Biochemist: The site on the hydrogenase assembly chaperone HypC/HupF, from the Methanomada group, is largely beta strand, with charged and greasy side chains close together. How does an antibody cover the greasy ones without stranding the charges away from water?

The target sequence is: MCLAIPSKVIDIFEEDGEKYAVAEYKGVKQKAKLALLEDVNVGDYVLIHTGYALEKLSEEDAKITLDTWEELFDALDEMEGKNENINVPEDLKEIMKKE

The starting antibody Fv is: VH: EVQLVESGGGLVQPGGSLRLSCAASGFTFSTFWMNWVRQAPGKGLEWVGEIGGSTYGGTTHYAESVKGRFTISRDDSKNSLYLQMNSLKTEDTAVYYCAREYIRTIGIPYDKNKEMPWGQGTTVTVSS VL: DIVMTQTPLSLSVTPGQPASISCKSSQSFLELDGRIALNWVLQKPGQSPQRLIYEVSKRDSGVPDRFSGSGSGTDFTLKISRVEAEDVGVYYCMQLQGGWTFGQGTKLEIK

The two are predicted to dock like this:
């Protein structure tokens, strides 16, 4: 199961009758289909899963979610550096290490 | 075949202006982010800026060295990318390339438009 | 701003011998959904740049399998298992996280 990180919509376009967003997190751009959402605009935050934008977030909720993700990444990096026995969900470890 | 062809280069004096064009063919121009890159004589590659592929006008970003002097624009009806260069300096002397950006679609194993072509370049010389 | 540092800046290689080019970034690259936005670009003499490798290790169409890319974090490597005469040119590593940044370039020459 892929974890969804809120990404900021920086572009919207249509191709072959389908609407797409280009969304960005920390400089990384990714494309996602907007077929499941209405009224998405440049500047909105969306959750992307399996090539679709699934949820639009308010700027406040997106910031809270992103701050939580950053705190989690920082904590996981510190645990690995200190060789601690902390039970971290395996899917989170894989996302942080590879993807 | 995807092609990008730059034009509009030439000799210009410091403080002058010049407009470069990049003609695109072989792909749906309006959906791609486009970039300008330059190369001074005998030097490496330097990014100039980018423009997004939005129908409401693309988002632009610029390198600090050109911000406020250069403007990137596009005309999707003409499949053309432009670089307006104002207040030119001798350090702006370079070959200017346009390039198409590849942005991966998450969760899809195949992207049919993954190519990142570069044009052949157009030369700008800023000299008294 | 991110800085990309290549070593060596110049290589002189006997045909058939291997070559290796290092690229070190001032910041770790984000790996999201298997994506690290790090490319290798070749500029042959008198030609425009062309992408060889994208996403660290993926070869573009028509690029021989003697070219391979690897790395993660801040350290990336381009290897040529057996250098040929047509491999002459300047190799750039290039990051695409945000605006584009290029390494200084590595000039490959035949000895």
């Amino acid at each position: 199961m892929c974890l969804a990180i809120p990404s900021k919509v920086i572009d919207i376009f249509e191709e072959d009758g389908e609407k797409y967003a280009v969304a960005e997190y920390k400089g990384v751009k990714q494309k996602a289909k907007l077929a499941l959402l209405e009224d998405v605009n440049v500047g909105d935050y969306v959750l992307i899963h399996t090539g679709y934008a699934l949820e639009k977030l308010s700027e406040e909720d997106a910031k809270i979610t992103l701050d939580t993700w950053e705190e989690l990444f920082d904590a996981l990096d510190e645990m690995e550096g200190k060789n601690e026995n902390i039970n971290v969900p395996e899917d989170l470890k894989e996302i942080m290490k590879k993807e | 075949e995807v092609q990008l062809v730059e034009s509009g280069g030439g000799l210009v004096q410091p403080g002058g202006s010049l407009r470069l064009s990049c003609a695109a063919s072989g792909f749906t121009f309006s959906t791609f982010w486009m970039n300008w890159v330059r190369q001074a004589p005998g030097k490496g590659l330097e990014w100039v800026g980018e423009i997004g592929g939005s129908t409401y006008g693309g988002t632009t970003h610029y390198a600090e060295s050109v911000k406020g002097r250069f403007t990137i624009s596009r005309d999707d009806s003409k499949n053309s990318l432009y670089l307006q260069m104002n207040s030119l300096k001798t350090e702006d002397t370079a070959v200017y390339y346009c390039a198409r950006e590849y942005i991966r679609t998450i969760g899809i194993p195949y992207d049919k438009n993954k190519e990142m072509p570069w044009g052949q370049g157009t030369t700008v010389t800023v000299s008294s | 701003d991110i800085v990309m540092t290549q070593t060596p800046l110049s290589l002189s290689v006997t045909p058939g011998q291997p070559a290796s080019i290092s690229c070190k970034s001032s910041q770790s690259f984000l790996e999201l959904d298997g994506r690290i936005a790090l490319n290798w670009v070749l500029q042959k003499p008198g030609q425009s740049p062309q992408r060889l490798i994208y996403e660290v290790s993926k070869r573009d169409s028509g690029v021989p399998d003697r070219f391979s890319g690897s790395g993660s974090g801040t350290d990336f490597t381009l290897k040529i298992s057996r250098v040929e005469a047509e491999d002459v040119g300047v190799y750039y590593c290039m990051q695409l996280q945000g605006g584009w940044t290029f390494g200084q370039g590595t000039k490959l020459e035949i000895k």

Structural biologist: We can compare mutants, each against the current lead. Every structure and binding outcome here is computed, and none is measured. Numbering runs sequentially along each chain, without an antibody scheme.

Biochemist: What does heavy G53S do? Gly53, in CDR-H2, hydrogen-bonds through its backbone to target Asp11.

Structural biologist: It gives a predicted gain and becomes the current lead. Serine keeps the backbone bond and adds one from its hydroxyl to Asp11. A small donor beside a carboxylate probably explains the benefit.

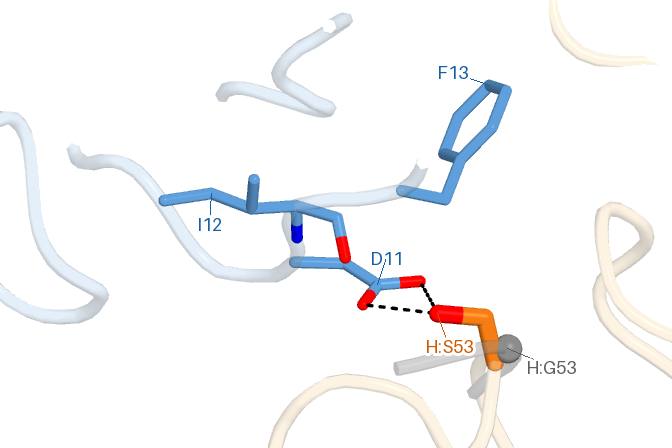
Heavy G53S near target Asp11, Ile12 and Phe13, with the old residue in gray, the new one in orange and the target's residues in blue. The close-ups each come from a single predicted structure, whose polar contacts are dashed; a bond that most other predictions lack is treated as absent in the text.

Biochemist: Light Leu30, in CDR-L1, rests against target Tyr25, Lys26 and Val28. What about L30W?

Structural biologist: Predicted binding is about the same, so leucine stays. Tryptophan trades those neighbours for target Phe73. Some packing appears elsewhere, while heavy-chain hydrogen bonds to target Ile10 and Lys31 disappear, so the differences may cancel.

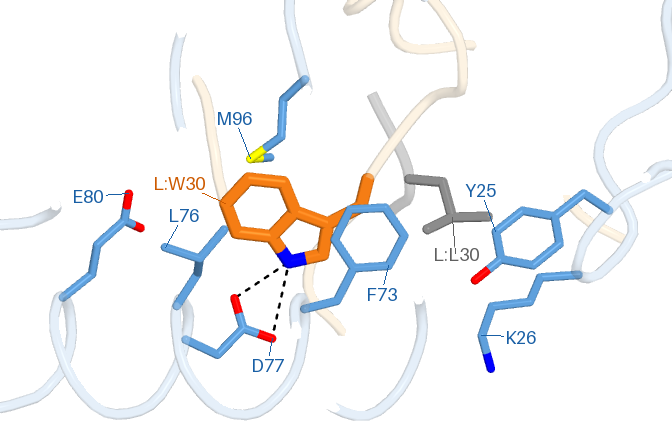
Light L30W with target residues including Tyr25, Lys26 and Phe73.

Biochemist: And heavy T31Y, where the CDR-H1 threonine lies against target Phe13?

Structural biologist: That mutant is predicted to bind worse and is set aside. It has no reliable modelled pose, so I cannot say what tyrosine touches. Aromatic rings can stack, but there may be too little room for a second one here.

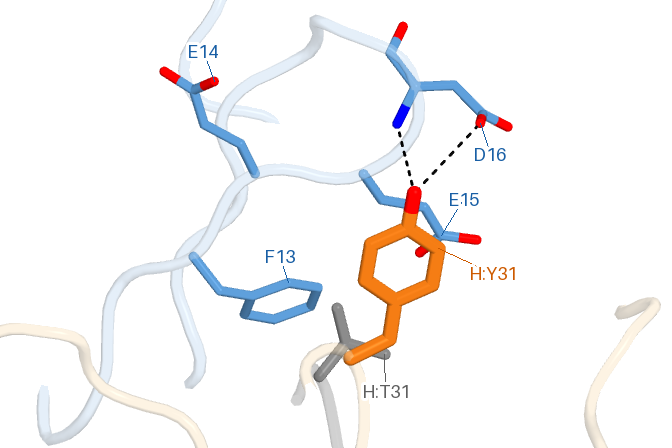
Heavy T31Y with target Phe13, Glu14, Glu15 and Asp16.

Biochemist: Heavy Trp33 contacts target Ile10, Asp11 and Lys29, and hydrogen-bonds to Asp11. How does W33I fare?

Structural biologist: The predicted loss is large, and tryptophan stays. The new contacts are uncertain. Isoleucine is hydrophobic too, but it lacks both the broad face of the indole and its NH donor, which probably suit this mixed surface.

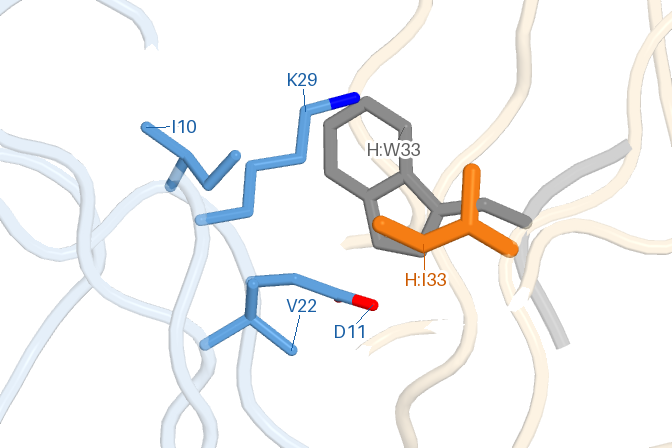
Heavy W33I with target Ile10, Asp11, Val22 and Lys29.

Biochemist: What about heavy S53R, replacing the serine whose backbone and hydroxyl both bond to target Asp11?

Structural biologist: It is predicted to bind far worse, so we keep serine. No dependable pose emerges. Arginine could in principle pair with aspartate, but I suspect it is too long for a position whose backbone already touches the target.

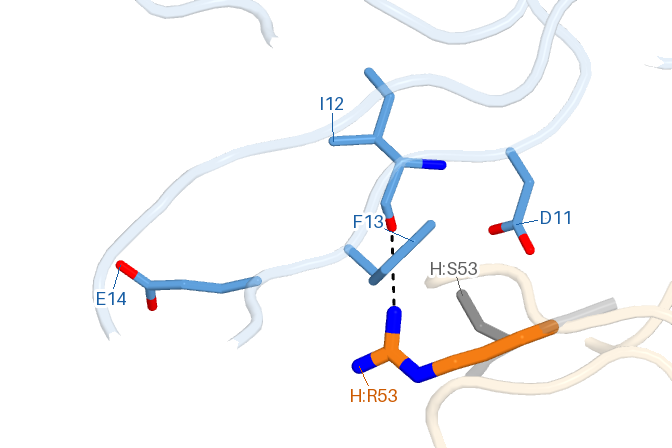
Heavy S53R with target Asp11, Ile12, Phe13 and Glu14.

Biochemist: Take heavy E50D/G52E/S53R. Glu50 forms a salt bridge with target Lys29, Gly52 grazes target Asp11, and Ser53 bonds to that same aspartate.

Structural biologist: Together they bring a large predicted loss and are dropped. The mutant cannot be placed with confidence. Aspartate may fall short of Lys29, and the new glutamate may repel Asp11. However, S53R alone is already very damaging, so neither suspicion is established.

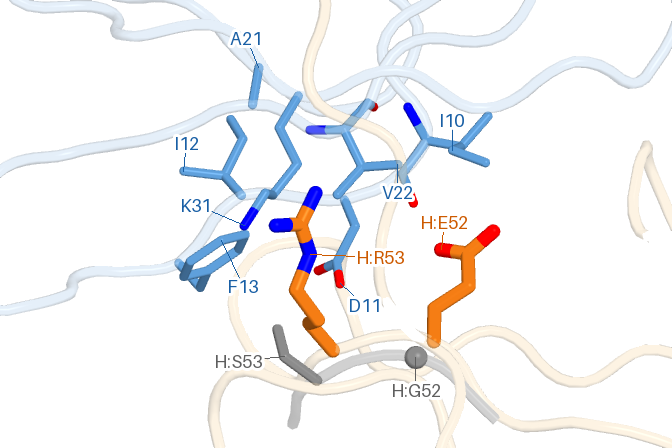
Heavy G52E/S53R, with the mutant laid onto the earlier design's pose, near target residues including Ile10, Asp11 and Phe13.

Biochemist: Heavy Ile108, in CDR-H3, has no consistent contact with the target. What happens with I108D?

Structural biologist: The mutant is predicted to bind better and takes over as the current lead. Aspartate finds no steady partner in this model either. Meanwhile heavy Ile106 loses contacts with target Lys31 and Ile48, and light Leu32 leaves target Gln30. The contacts do not explain the gain, although a negative charge might suit the site's lysines.

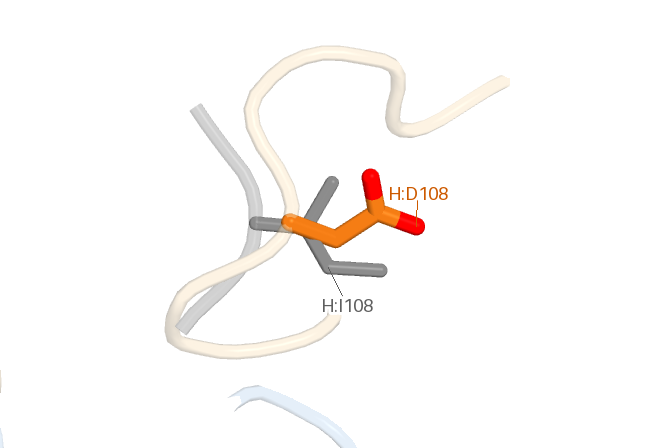
Heavy I108D, with no target residue close enough to be drawn.

Biochemist: Light Arg35, in CDR-L1, also lacks a steady target partner. What does R35Y do?

Structural biologist: A predicted gain follows, and the change joins the current lead. Tyrosine settles against target Val28. Its ring probably offers that nonpolar side chain a better surface than a flexible, charged arginine does.

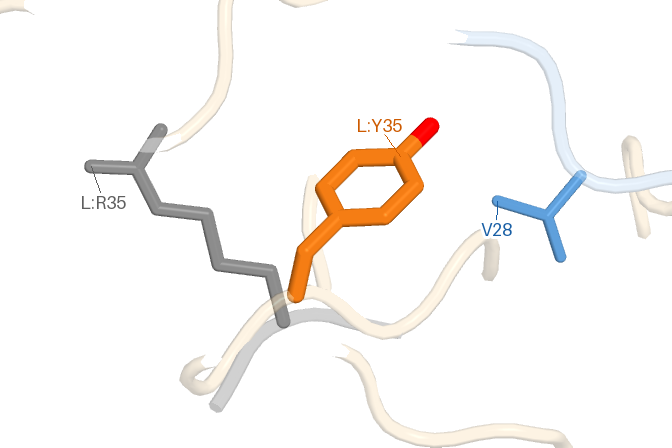
Light R35Y beside target Val28, with the old binder laid onto the new pose.

Biochemist: How about heavy E50R, at the glutamate that pairs with target Lys29?

Structural biologist: This is a predicted loss, so glutamate remains. Arginine puts a positive charge close to Lys29, and replacing attraction with repulsion is the likely cost. New contacts from heavy Trp33 to target Val22 and from the light Leu96 backbone to Lys29 apparently cannot compensate.

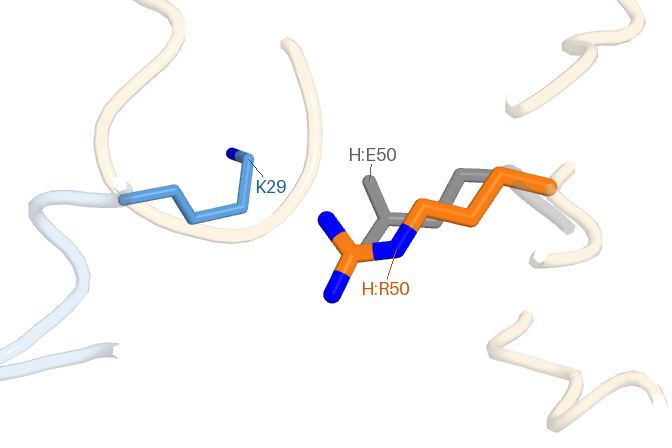
Heavy E50R beside target Lys29.

Biochemist: Consider heavy W33K/E50I/I106Y. Trp33 covers target Ile10, Asp11 and Lys29, and Glu50 pairs with that lysine. Ile106 leans on target Gln30 and shares a backbone hydrogen bond with target Gly51.

Structural biologist: The combination is predicted to bind far worse and goes no further. Its pose is too uncertain to describe. Removing the indole and an acid while adding a positive charge plausibly spoils the surroundings of Lys29, but the blame cannot be divided among the changes.

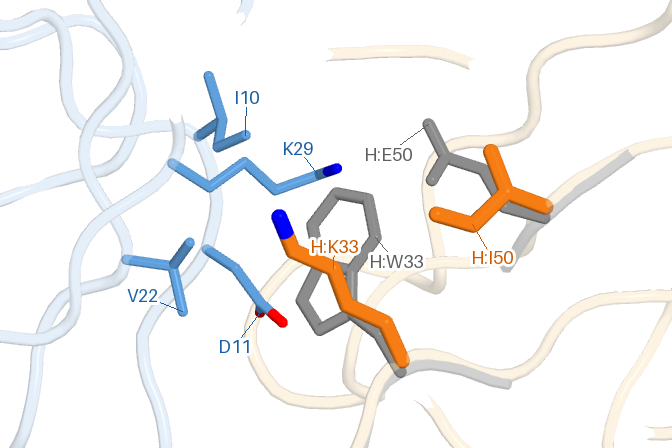
Heavy W33K/E50I, with the mutant laid onto the earlier design's pose, near target Ile10, Asp11, Val22 and Lys29.

Biochemist: What does heavy I106L do to those contacts with target Gln30 and Gly51?

Structural biologist: Predicted binding is essentially unchanged, and isoleucine stays. Leucine preserves both the packing and the backbone bond, which suggests that the exact branching of this side chain matters little.

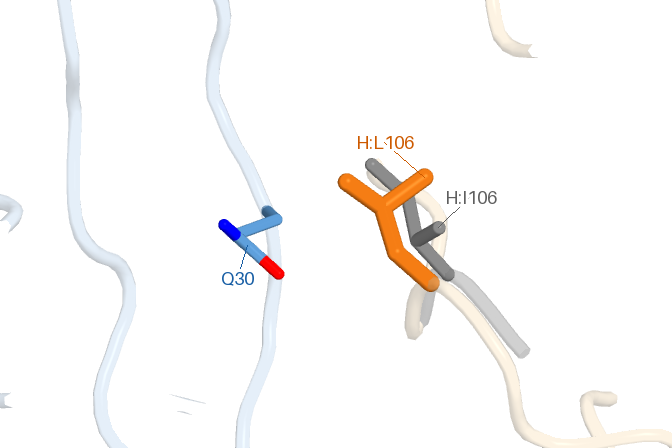
Heavy I106L beside target Gln30.

Biochemist: And heavy Y56N/I103V with light G34E? Heavy Tyr56 touches target Val42, heavy Ile103 sits among target Val22, Lys29, Gln30 and Lys31, and light Gly34 has no stable contact.

Structural biologist: The prediction comes out about level, so none is adopted. Valine keeps the isoleucine's neighbours, while neither the asparagine nor the glutamate engages the target steadily. Heavy Trp33 gains target Val22 and heavy Tyr102 bonds to Lys31, but heavy Thr55 leaves target Ile12 and the bond to target Gly51 disappears. These shifts may offset one another.

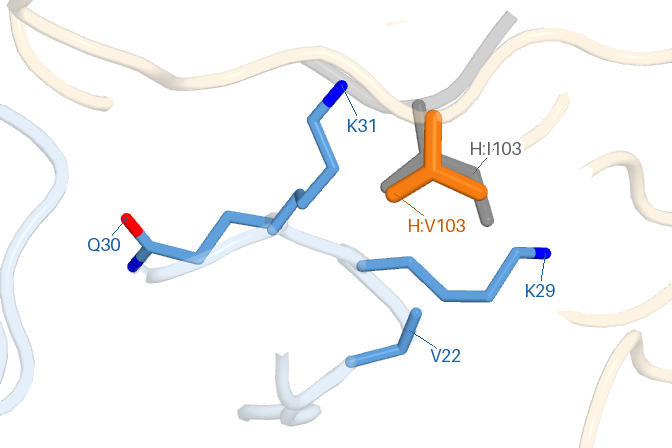
Heavy I103V with target Val22, Lys29, Gln30 and Lys31.

Biochemist: What about heavy W33S? The tryptophan spans target Ile10, Asp11 and Lys29 and donates a hydrogen bond to Asp11.

Structural biologist: There is a large predicted loss, and the current lead stands. Serine only brushes Asp11. The heavy Ser54 backbone gains a bond to that aspartate, while heavy Thr55 loses target Ile12. Since neither a small donor nor the greasy isoleucine substitutes, the position seems to need the indole's size, perhaps together with its hydrogen bond.

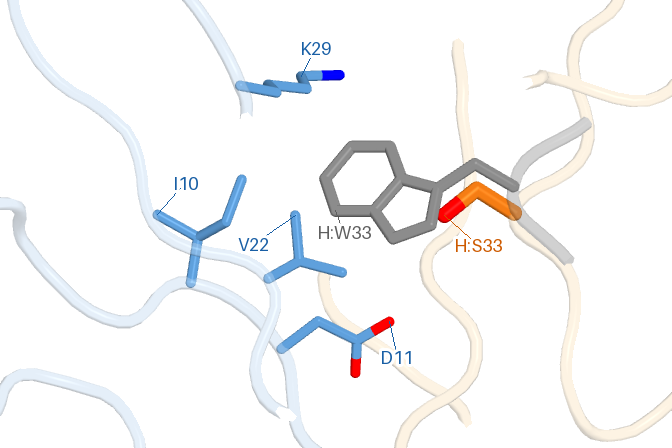
Heavy W33S with target Ile10, Asp11, Val22 and Lys29.

Biochemist: Heavy Thr59, in CDR-H2, hydrogen-bonds to the backbone of target Ile10. How does T59S compare?

Structural biologist: It makes no appreciable predicted difference, so threonine is retained. Serine scarcely reaches Ile10, and heavy Ile106 loses its bond to target Gly51. Both hydrogen bonds appear dispensable.

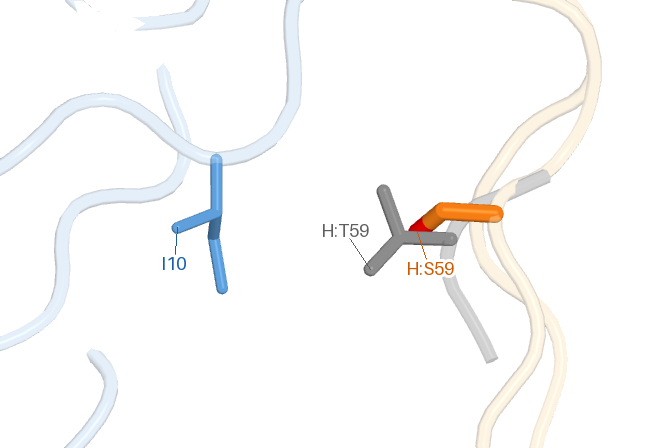
Heavy T59S beside target Ile10.

Biochemist: And heavy T59F, putting a ring in place of the hydroxyl that bonds to target Ile10?

Structural biologist: Again the prediction is neutral, and the current lead is unchanged. Phenylalanine lies against Ile10 without the hydrogen bond, and heavy Trp33 picks up target Val22. With both smaller and larger residues accepted, this position probably has room to spare and contributes little.

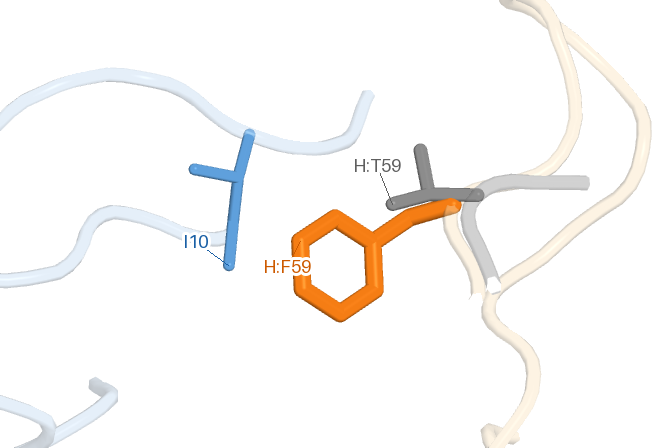
Heavy T59F beside target Ile10.

Biochemist: What about heavy R104P/T105Y with light Q97V? In CDR-H3, Arg104 bonds backbone to backbone with target Lys31, and Thr105 touches target Lys31 and Gly51. In CDR-L3, Gln97 contacts target Gly27 and Val28.

Structural biologist: This mutant is predicted to bind better, and all three changes are kept. Proline preserves the backbone bond, tyrosine extends the packing to target Tyr20, Ala32 and Lys33, and valine retains only Gly27. The backbones of heavy Ile103 and light Gly98 gain bonds to target Lys31 and Lys29 respectively, while heavy Ile106 loses its bond to Gly51. Broader aromatic packing and a loop stiffened by proline are plausible reasons, but no mutant separates the three changes.

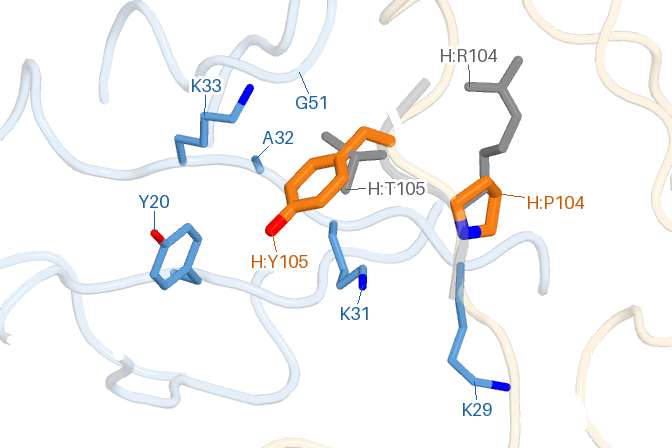
Heavy R104P/T105Y with target residues including Tyr20, Lys31, Ala32 and Lys33.

Biochemist: Which design comes out best overall?

Structural biologist: That one, carrying heavy G53S/R104P/T105Y/I108D and light R35Y/Q97V. It is predicted to bind far better than the start, and its interface is modelled with confidence.

Its sequence is: VH: EVQLVESGGGLVQPGGSLRLSCAASGFTFSTFWMNWVRQAPGKGLEWVGEIGSSTYGGTTHYAESVKGRFTISRDDSKNSLYLQMNSLKTEDTAVYYCAREYIPYIGDPYDKNKEMPWGQGTTVTVSS VL: DIVMTQTPLSLSVTPGQPASISCKSSQSFLELDGYIALNWVLQKPGQSPQRLIYEVSKRDSGVPDRFSGSGSGTDFTLKISRVEAEDVGVYYCMQLVGGWTFGQGTKLEIK

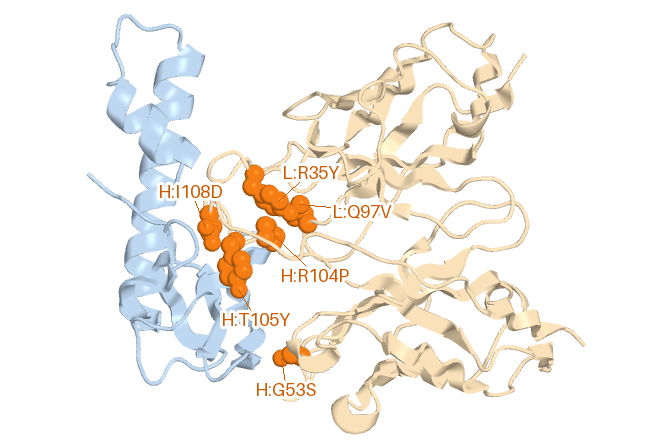
The whole final complex, with the target in pale blue, the binder in pale orange and the side chains that differ from the start as orange spheres.

Biochemist: So what does this target want from a binder?

Structural biologist: The predictions favor partners for its charges, surrounded by close packing. Heavy Trp33 covers target Ile10, Val22 and Lys29 and bonds to target Asp11, which also takes a small donor, heavy Ser53. Two acids, heavy Glu50 and Glu101, pair with Lys29, although Glu101 is never varied.

Along the target strand from Val28 to Lys33, the favored design places aliphatic side chains at heavy 103 and 106, and aromatic rings at light 35 and heavy 105, the latter supported only alongside heavy Pro104 and light Val97. An acid is favored at heavy 108, and in the final model it forms a salt bridge with target Lys33. Heavy 59 and light 30 tolerate the replacements tried, without predicted benefit.

The predictions argue against replacing heavy Trp33, putting a positive charge at heavy 50, or introducing bulk such as arginine at heavy 53 or tyrosine at heavy 31.